The starting design is an antibody Fv whose heavy chain (HC) and light chain (LC) both meet the target, a DprA winged helix domain-containing protein.

Target sequence: MKIPSKVNSFSDSVIALFAPILEKLEERDMTPHELLEATRTKVSEISIFLDALDCLYKLGQIEIPDGTEVLHYVKADNMREV

Starting design: VH: QVQLVQSGAEVKKPGASVKVSCKASGYTFTDYEMHWVRQAPGQGLEWMGYIDAEDGETSYHQNFKDRVTMTRDTSISTAYMELSRLRSDDTAVYYCARYGTDERYYIGMDIWGQGTTVTVSS VL: DIVMSQSPSSLSASVGDRVTITCKSSQSPGKPILAYKLLAWYQQKPGKSPKLLIYWTFVLQSGVPDRFSGSGSGTDFTLTISSLQPEDFATYYCQQERDYITFGQGTKLEIK

Predicted structure:
């Protein structure tokens, strides 16, 4: 059993991966395997990494472009002026 | 060492039943599901069903649910698959396989028995 | 009821070749990220039991050489062997877990 012992540890572990994942996808689109390797030092368990992807997908932050195997960062449409 | 050791080959006549045993060692038997998969000569893998070793709950593929019974004996870490009303197209190698887990999630059949050949001939 | 269709059914290749085997599910998963957790690949040599190679689409089982890789999305999944070795000649099966376990029909990889 690899469940963290602290209350809310699962949710905290998943959320902690959001920024590392999105930072890498901002650089380029990646397959899930490529993305795991690019974030490996931050990933304690592959299942948490996959849960983080599922959360980001449900939130509309990432997508899988039609006909591809890559994850794509869906950046907010923010037209703020300098 | 984690392993699954199955009972020996069987020759049966149509209409008979066969009961294959699968003894687990090297791991906590009740922590895992035991799946049964068969393979007819020259054919692919066919999933038959599973038993939860802890509580004895079963799930059978629709093709077998009327003829298959899966049981286990936790005191000797052994799973059983019984197939009744045998016919010639039940001739196959029957495998038990532990359904593995990683990080509390299922991964697939990570440990397989050596297989038990069942021959049904008239 | 899900059907897993593998292609090709058989394949001849030489040592050192890059080999690709595909597996197609008959149903869209509806939850594309969940689908990654539902797919596994097995290797079976003649007269032997199957061996788990890859789970969760791309995760190598312990002891599996890194020349094996998995990928895919949606309904389409791929097993790749980057540089074929003599011990890799076998039959390969994909497996998907949904309501129950479904195997592909297999791909026989033979020496050319």
């Amino acid at each position: 059993m690899k469940i963290p012992s602290k209350v809310n540890s699962f949710s905290d572990s998943v959320i902690a991966l959001f920024a590392p994942i999105l930072e890498k996808l901002e650089e380029r689109d990646m397959t899930p395997h490529e993305l795991l390797e690019a974030t490996r030092t931050k990933v304690s368990e592959i299942s948490i990494f996959l849960d983080a992807l599922d959360c980001l997908y449900k939130l509309g932050q990432i997508e899988i472009p039609d006909g591809t195997e890559v994850l794509h960062y869906v950046k907010a449409d923010n037209m703020r002026e300098v | 060492q984690v392993q699954l050791v199955q009972s020996g080959a069987e020759v049966k006549k149509p209409g008979a039943s066969v009961k294959v045993s699968c003894k687990a060692s090297g791991y906590t038997f009740t922590d895992y599901e035991m799946h049964w998969v068969r393979q007819a000569p020259g054919q692919g893998l066919e999933w038959m069903g599973y038993i939860d070793a802890e509580d004895g709950e079963t799930s059978y593929h629709q093709n077998f649910k009327d003829r298959v019974t899966m049981t286990r004996d936790t005191s000797i870490s052994t799973a059983y698959m019984e197939l009744s009303r045998l016919r010639s197209d039940d001739t196959a190698v029957y495998y038990c396989a532990r359904y593995g887990t990683d990080e509390r999630y299922y991964i697939g059949m990570d440990i397989w028995g050596q297989g038990t050949t069942v021959t049904v001939s008239s | 009821d899900i059907v897993m269709s593998q292609s090709p059914s058989s394949l001849s290749a030489s040592v050192g070749d890059r080999v690709t085997i595909t597996c197609k599910s008959s149903q869209s998963p509806g939850k594309p990220i969940l689908a990654y957790k539902l797919l596994a690949w097995y290797q079976q040599k003649p007269g032997k039991s199957p061996k788990l190679l890859i789970y969760w689409t791309f995760v190598l089982q312990s002891g599996v050489p890194d020349r094996f890789s998995g990928s895919g999305s949606g309904t389409d999944f791929t097993l790749t062997i980057s540089s074929l070795q003599p011990e890799d000649f076998a039959t390969y099966y994909c497996q998907q877990e949904r309501d129950y376990i479904t195997f592909g029909q297999g791909t026989k990889l033979e020496i050319k």

Numbering is sequential along each chain; binder residues carry HC or LC, and all others belong to the target. CDR-L1 and CDR-L2 lie along the target helix running from Ile46 to Lys58 and also reach target Pro32 and His33. CDR-H3 meets Ile3, Glu45 and the start of that helix, while the LC framework touches the loop at Thr68 and Glu69. The structures and outcomes described here all come from computation, and none has been measured.

## Trial 1: LC K31N

LC Lys31, in CDR-L1, has no lasting contact with the target. What happens when it becomes asparagine?

Predicted affinity rises, and the mutation is kept. LC Asn31 hydrogen-bonds to Asp54 and rests against Tyr57, suggesting that a short amide fits here better than a long, flexible amine. Nearby, LC Pro32 and LC Ile33 gain contact with Ile64, and LC Leu34 with Asp54.

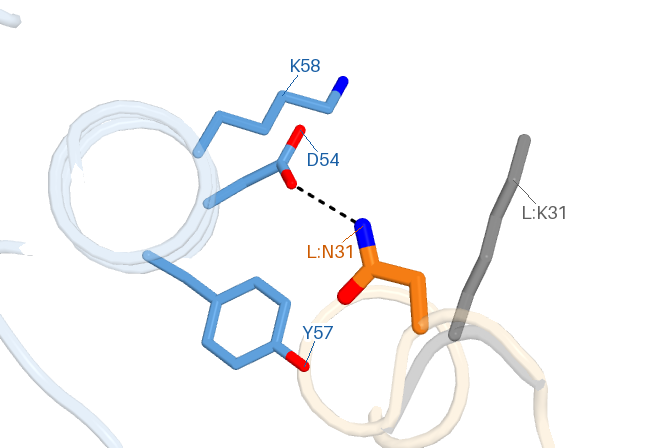
LC K31N near target Asp54, Tyr57 and Lys58, with the old side chain gray, the new one orange and target residues blue. Throughout, dashed lines are the polar contacts of just the one model drawn; only those that persist from model to model count as bonds in the text.

## Trial 2: LC P32F

How does phenylalanine fare in place of the neighboring LC Pro32?

It ranks lower than the best design so far, so proline stays. Proline lies against both Tyr57 and Ile64, whereas phenylalanine keeps only Ile64. The compact proline ring may fit this surface better while also restraining the loop's backbone.

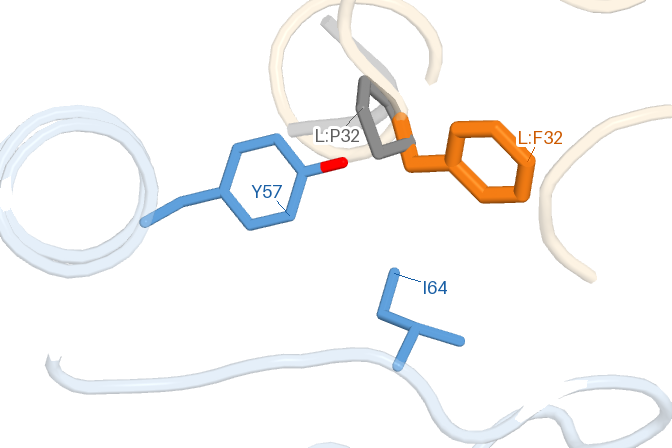
LC P32F beside target Tyr57 and Ile64.

## Trial 3: LC Y36L

Further along CDR-L1, what comes of exchanging LC Tyr36 for leucine?

Predicted affinity is about the same, and tyrosine is retained. Either side chain sits against target Pro32, so that nonpolar contact does not seem to require an aromatic ring or a hydroxyl.

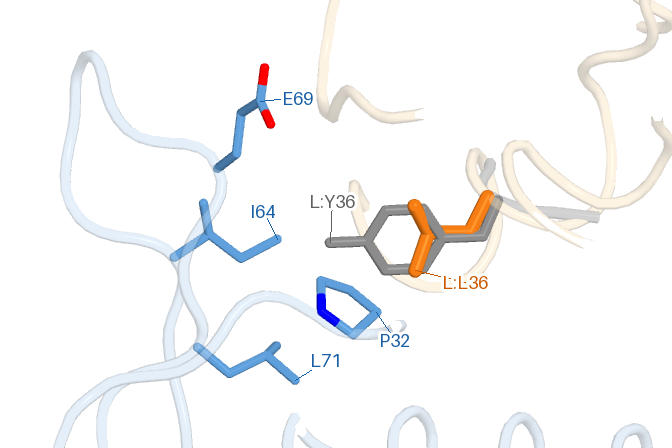
LC Y36L with target Pro32, Ile64, Glu69 and Leu71.

## Trial 4: LC K37R

LC Lys37, also in CDR-L1, leans on Leu50 and forms a salt bridge with Asp51. Does arginine, with the same charge, make a difference?

The mutation is predicted to stabilize the complex and is carried forward. Arginine preserves both interactions and adds a hydrogen bond to the Ser47 backbone. Its broad guanidinium group can donate hydrogen bonds in several directions, which probably explains the advantage.

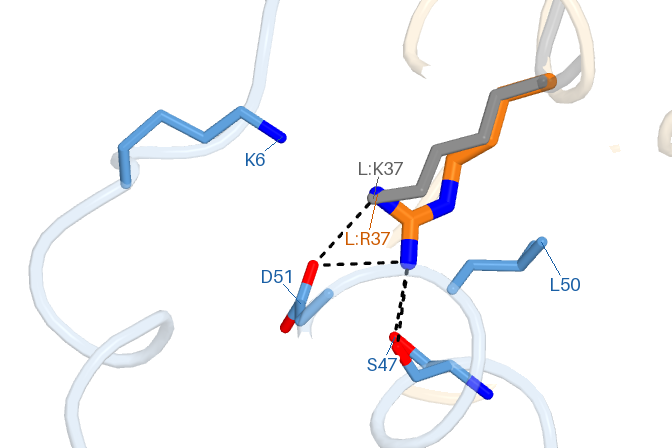
LC K37R among target Lys6, Ser47, Leu50 and Asp51.

## Trial 5: LC E97D

What if LC Glu97, in CDR-L3, is shortened to aspartate?

The ranking hardly moves, and glutamate remains. Neither acid engages the target consistently, so the swap has little at the interface to alter.

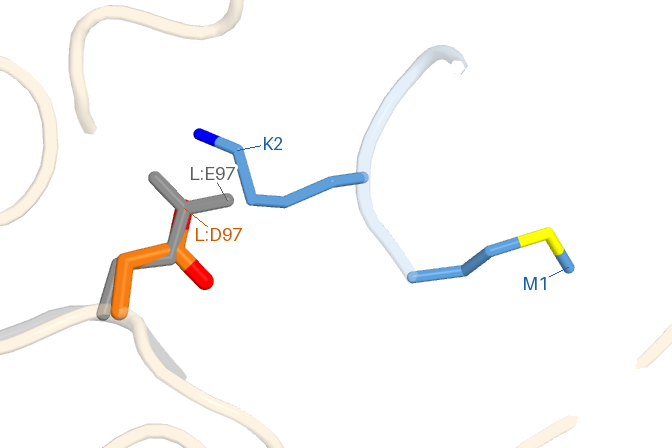
LC E97D with target Met1 and Lys2.

## Trial 6: LC P32Y

Back in CDR-L1, what does tyrosine, a ring with a polar tip, do in place of LC Pro32?

Predicted affinity falls, and the mutation is dropped. Like phenylalanine, tyrosine touches Ile64 but loses Tyr57, and its hydroxyl finds no target partner. Both results suggest that a large aromatic group cannot stand in for proline's shape.

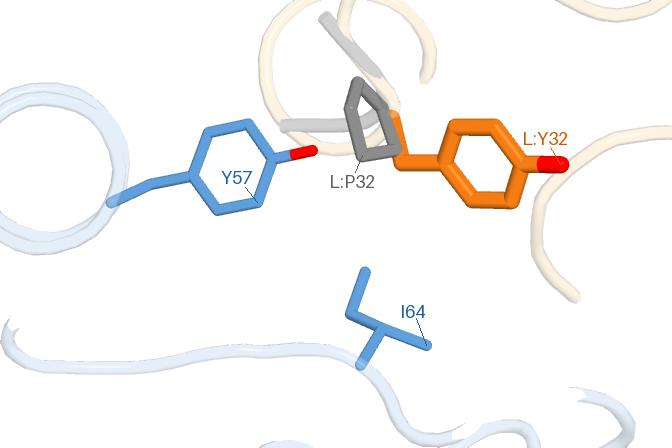
LC P32Y next to target Tyr57 and Ile64.

## Trial 7: LC Y36V

LC Tyr36 now touches Leu50 as well as target Pro32. How does valine compare?

This variant ranks far lower, so tyrosine stays. Valine keeps target Pro32 but loses Leu50. LC Arg37 also loses its bond to the Ser47 backbone, and LC Leu34 leaves Asp54. Meanwhile, LC Phe58 picks up Leu36, and LC Ser73 shifts its hydrogen bond from the backbone of Thr68 to that of Glu69. Since leucine is tolerated, albeit in an earlier design, valine may be too short or branch too near the backbone.

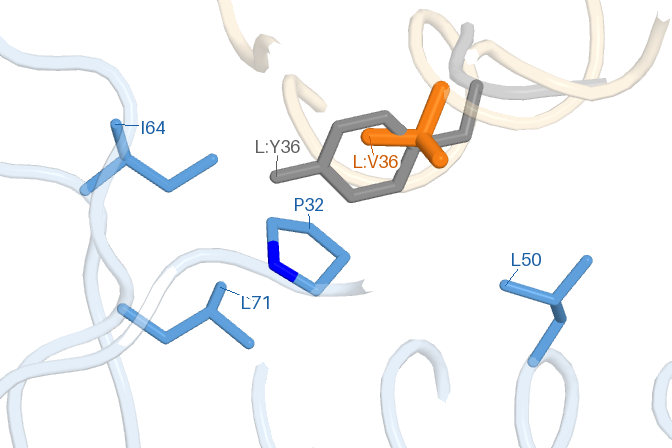
LC Y36V with target Pro32, Leu50, Ile64 and Leu71.

## Trial 8: LC L34A

LC Leu34, in CDR-L1, rests on Asp54. What follows from trimming it to alanine?

Predicted affinity rises, making this the best design so far. Alanine only grazes Asp54, but in the framework the LC Gly72 backbone gains a hydrogen bond to Glu69, and LC Ser73 trades contact with Ile64 for Glu69. Removing a greasy group from beside a charged one may let the chain settle more comfortably.

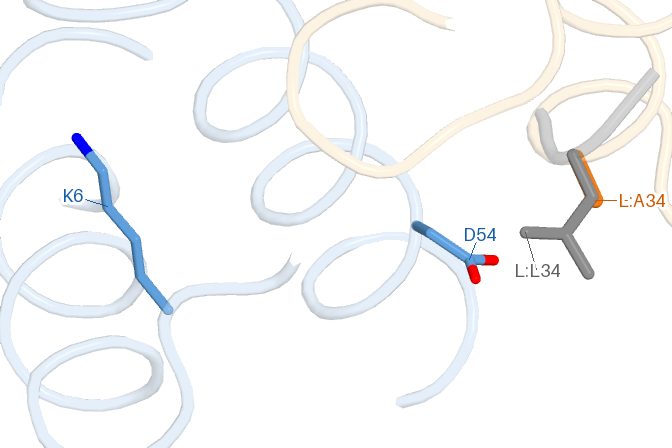
LC L34A near target Lys6 and Asp54.

## Trial 9: LC N31G

What is the effect of replacing LC Asn31 with glycine?

The mutation is predicted to destabilize the complex greatly and is discarded. The bond to Asp54 and the contact with Tyr57 disappear. LC Ile33 also loses Ile64, and the new framework contacts with Glu69 go as LC Ser73 returns to Ile64. Besides removing the amide, glycine probably loosens the loop.

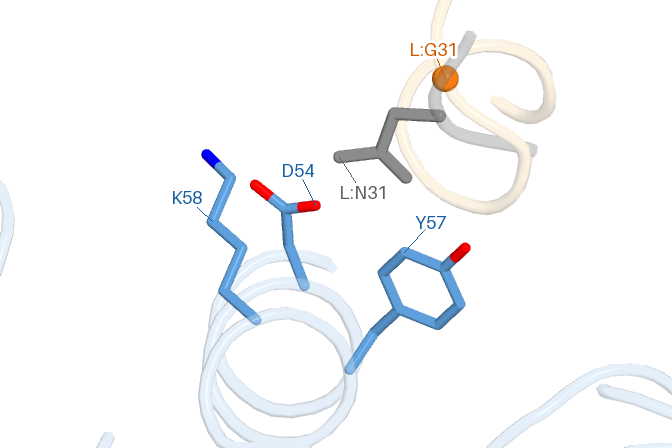
LC N31G facing target Asp54, Tyr57 and Lys58.

## Trial 10: HC E33Y

In CDR-H1, HC Glu33 just brushes Met1. Does tyrosine there change the picture?

The design ranks about level with the best design so far, and the mutation is not adopted. Tyrosine settles against Lys2, as does HC Asp52 in CDR-H2, but extra contact with the target's N-terminal tail appears to count for little.

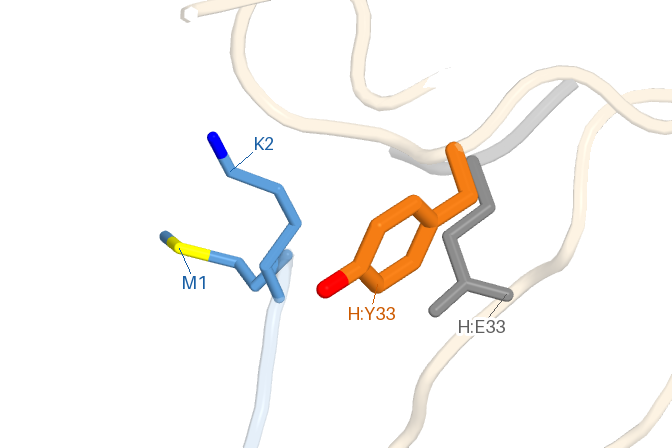
HC E33Y beside target Met1 and Lys2.

## Trial 11: HC D31E

In the same loop, what about lengthening HC Asp31 to glutamate?

Predicted affinity holds roughly steady, so aspartate stays. A faint contact with Lys2 vanishes, and elsewhere LC Arg37 gains a hydrogen bond to Ser47. The mutated position seems peripheral to the interface.

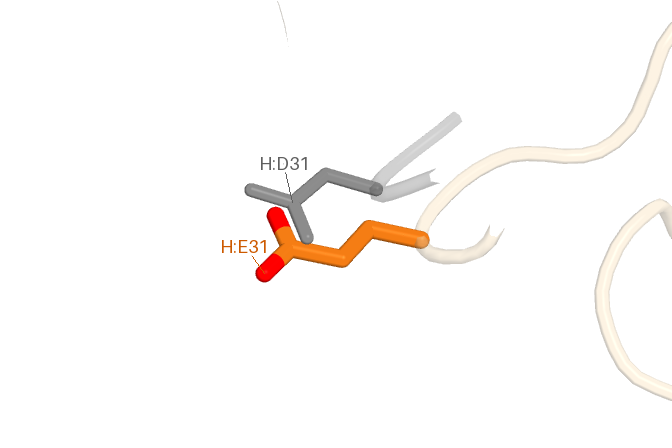
HC D31E, with no target residue near enough to be drawn.

## Trial 12: LC R37N

How does the complex respond when LC Arg37 becomes asparagine?

Predicted affinity falls sharply, and arginine is retained. The short, neutral side chain scarcely reaches Leu50 and loses both the Asp51 salt bridge and the bond to the Ser47 backbone. The framework contacts with Glu69 go too. Together with the lysine comparison, this suggests that reach, positive charge and hydrogen bonding matter here.

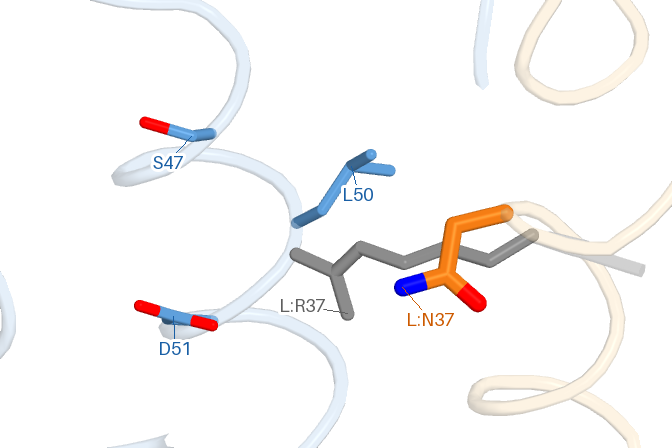
LC R37N with target Ser47, Leu50 and Asp51.

## Trial 13: HC R104Q

Another arginine, HC Arg104, sits in CDR-H3. What does glutamine do in its place?

The predicted stability of the complex is essentially unchanged, and the mutation is left out. Arginine only skims Ile3, Pro4 and Ser5, and glutamine makes no lasting contact, so there is apparently little to lose.

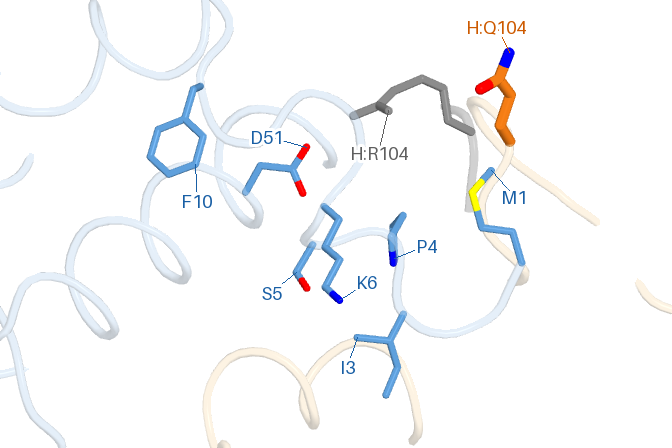
HC R104Q near target residues including Ile3, Pro4 and Ser5.

## Trial 14: LC N31Y

Tyrosine can both hydrogen-bond and pack. How does it fare in place of LC Asn31?

It ranks far lower, and asparagine stays. Tyrosine still bonds to Asp54 and touches Tyr57, even adding Lys58, while HC Tyr106 gains a bond to the Lys2 backbone. These contacts do not explain the drop. However, LC Ile33 loses Ile64 and the framework loses Glu69, as with glycine, so the bulky ring may disturb how the light chain sits.

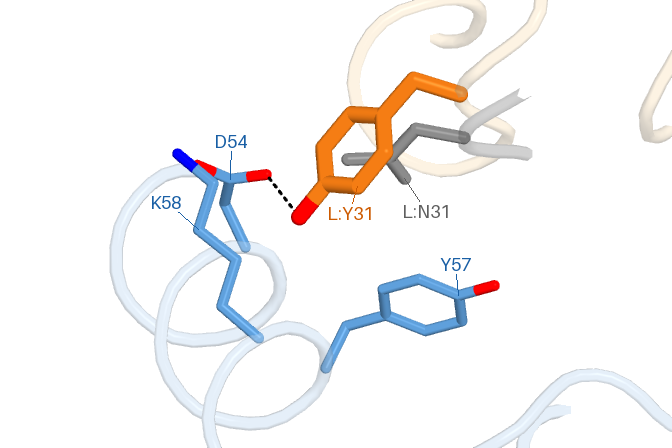
LC N31Y beside target Asp54, Tyr57 and Lys58.

## Trial 15: HC Y106Q

HC Tyr106, in CDR-H3, lies against Met1 and Ile3. What if it becomes glutamine?

The design ranks about the same, and tyrosine is kept. Glutamine gives up both contacts at no evident cost, again suggesting that the target's tail contributes little.

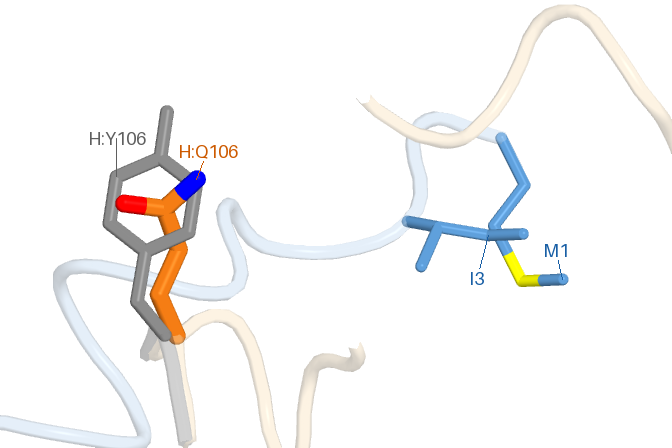
HC Y106Q with target Met1 and Ile3.

## Trial 16: HC R104S

What happens when HC Arg104 shrinks to serine?

Predicted affinity barely changes, and arginine remains. Light contact with Ile3, Pro4 and Ser5 dwindles to a brush with Ser5 alone. As with glutamine, neither length nor charge seems important here.

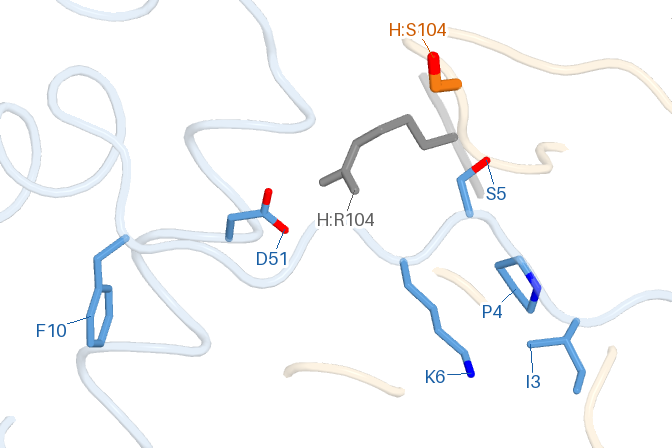
HC R104S near target residues including Ile3, Pro4, Ser5 and Lys6.

## The resulting design

The best design overall carries LC K31N, LC L34A and LC K37R, all in CDR-L1. It ranks far higher than the start, and its interface is predicted with confidence.

Final design: VH: QVQLVQSGAEVKKPGASVKVSCKASGYTFTDYEMHWVRQAPGQGLEWMGYIDAEDGETSYHQNFKDRVTMTRDTSISTAYMELSRLRSDDTAVYYCARYGTDERYYIGMDIWGQGTTVTVSS VL: DIVMSQSPSSLSASVGDRVTITCKSSQSPGNPIAAYRLLAWYQQKPGKSPKLLIYWTFVLQSGVPDRFSGSGSGTDFTLTISSLQPEDFATYYCQQERDYITFGQGTKLEIK

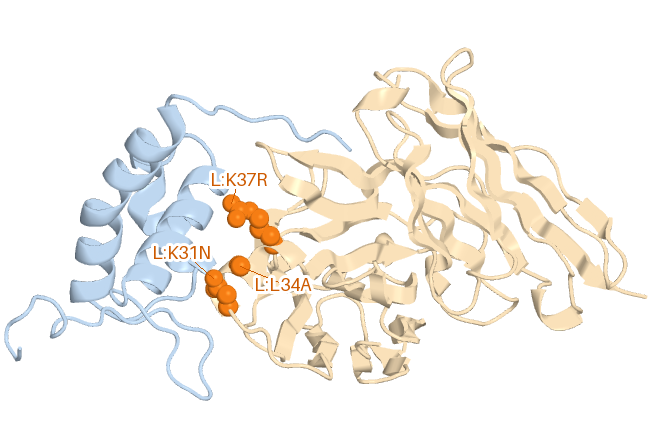
The whole final complex, with the target pale blue, the binder pale orange and side chains that differ from the start as orange spheres.

The predictions favor a CDR-L1 closely fitted to the target helix bearing Leu50, Asp51, Asp54 and Tyr57. That means a compact amide at LC 31 for Asp54 and Tyr57, proline at LC 32 for Tyr57 and Ile64, and a small side chain at LC 34. At LC 36, tyrosine or leucine covers target Pro32, while arginine at LC 37 spans Ser47, Leu50 and Asp51.

Around these, LC Ile33, LC Trp56, LC Phe58 and LC Val59 supply nonpolar packing, HC Glu103 and HC Tyr105 hydrogen-bond to Ser47 and Asp51 respectively, and the LC framework meets Thr68 and Glu69. No trial tests those positions directly. Mutations facing the target's N-terminal tail make little predicted difference.

The predictions argue against glycine or tyrosine at LC 31, aromatic rings at LC 32, valine at LC 36 and a short, neutral side chain at LC 37. They favor side chains sized to reach their partners on the helix without unsettling their neighbors.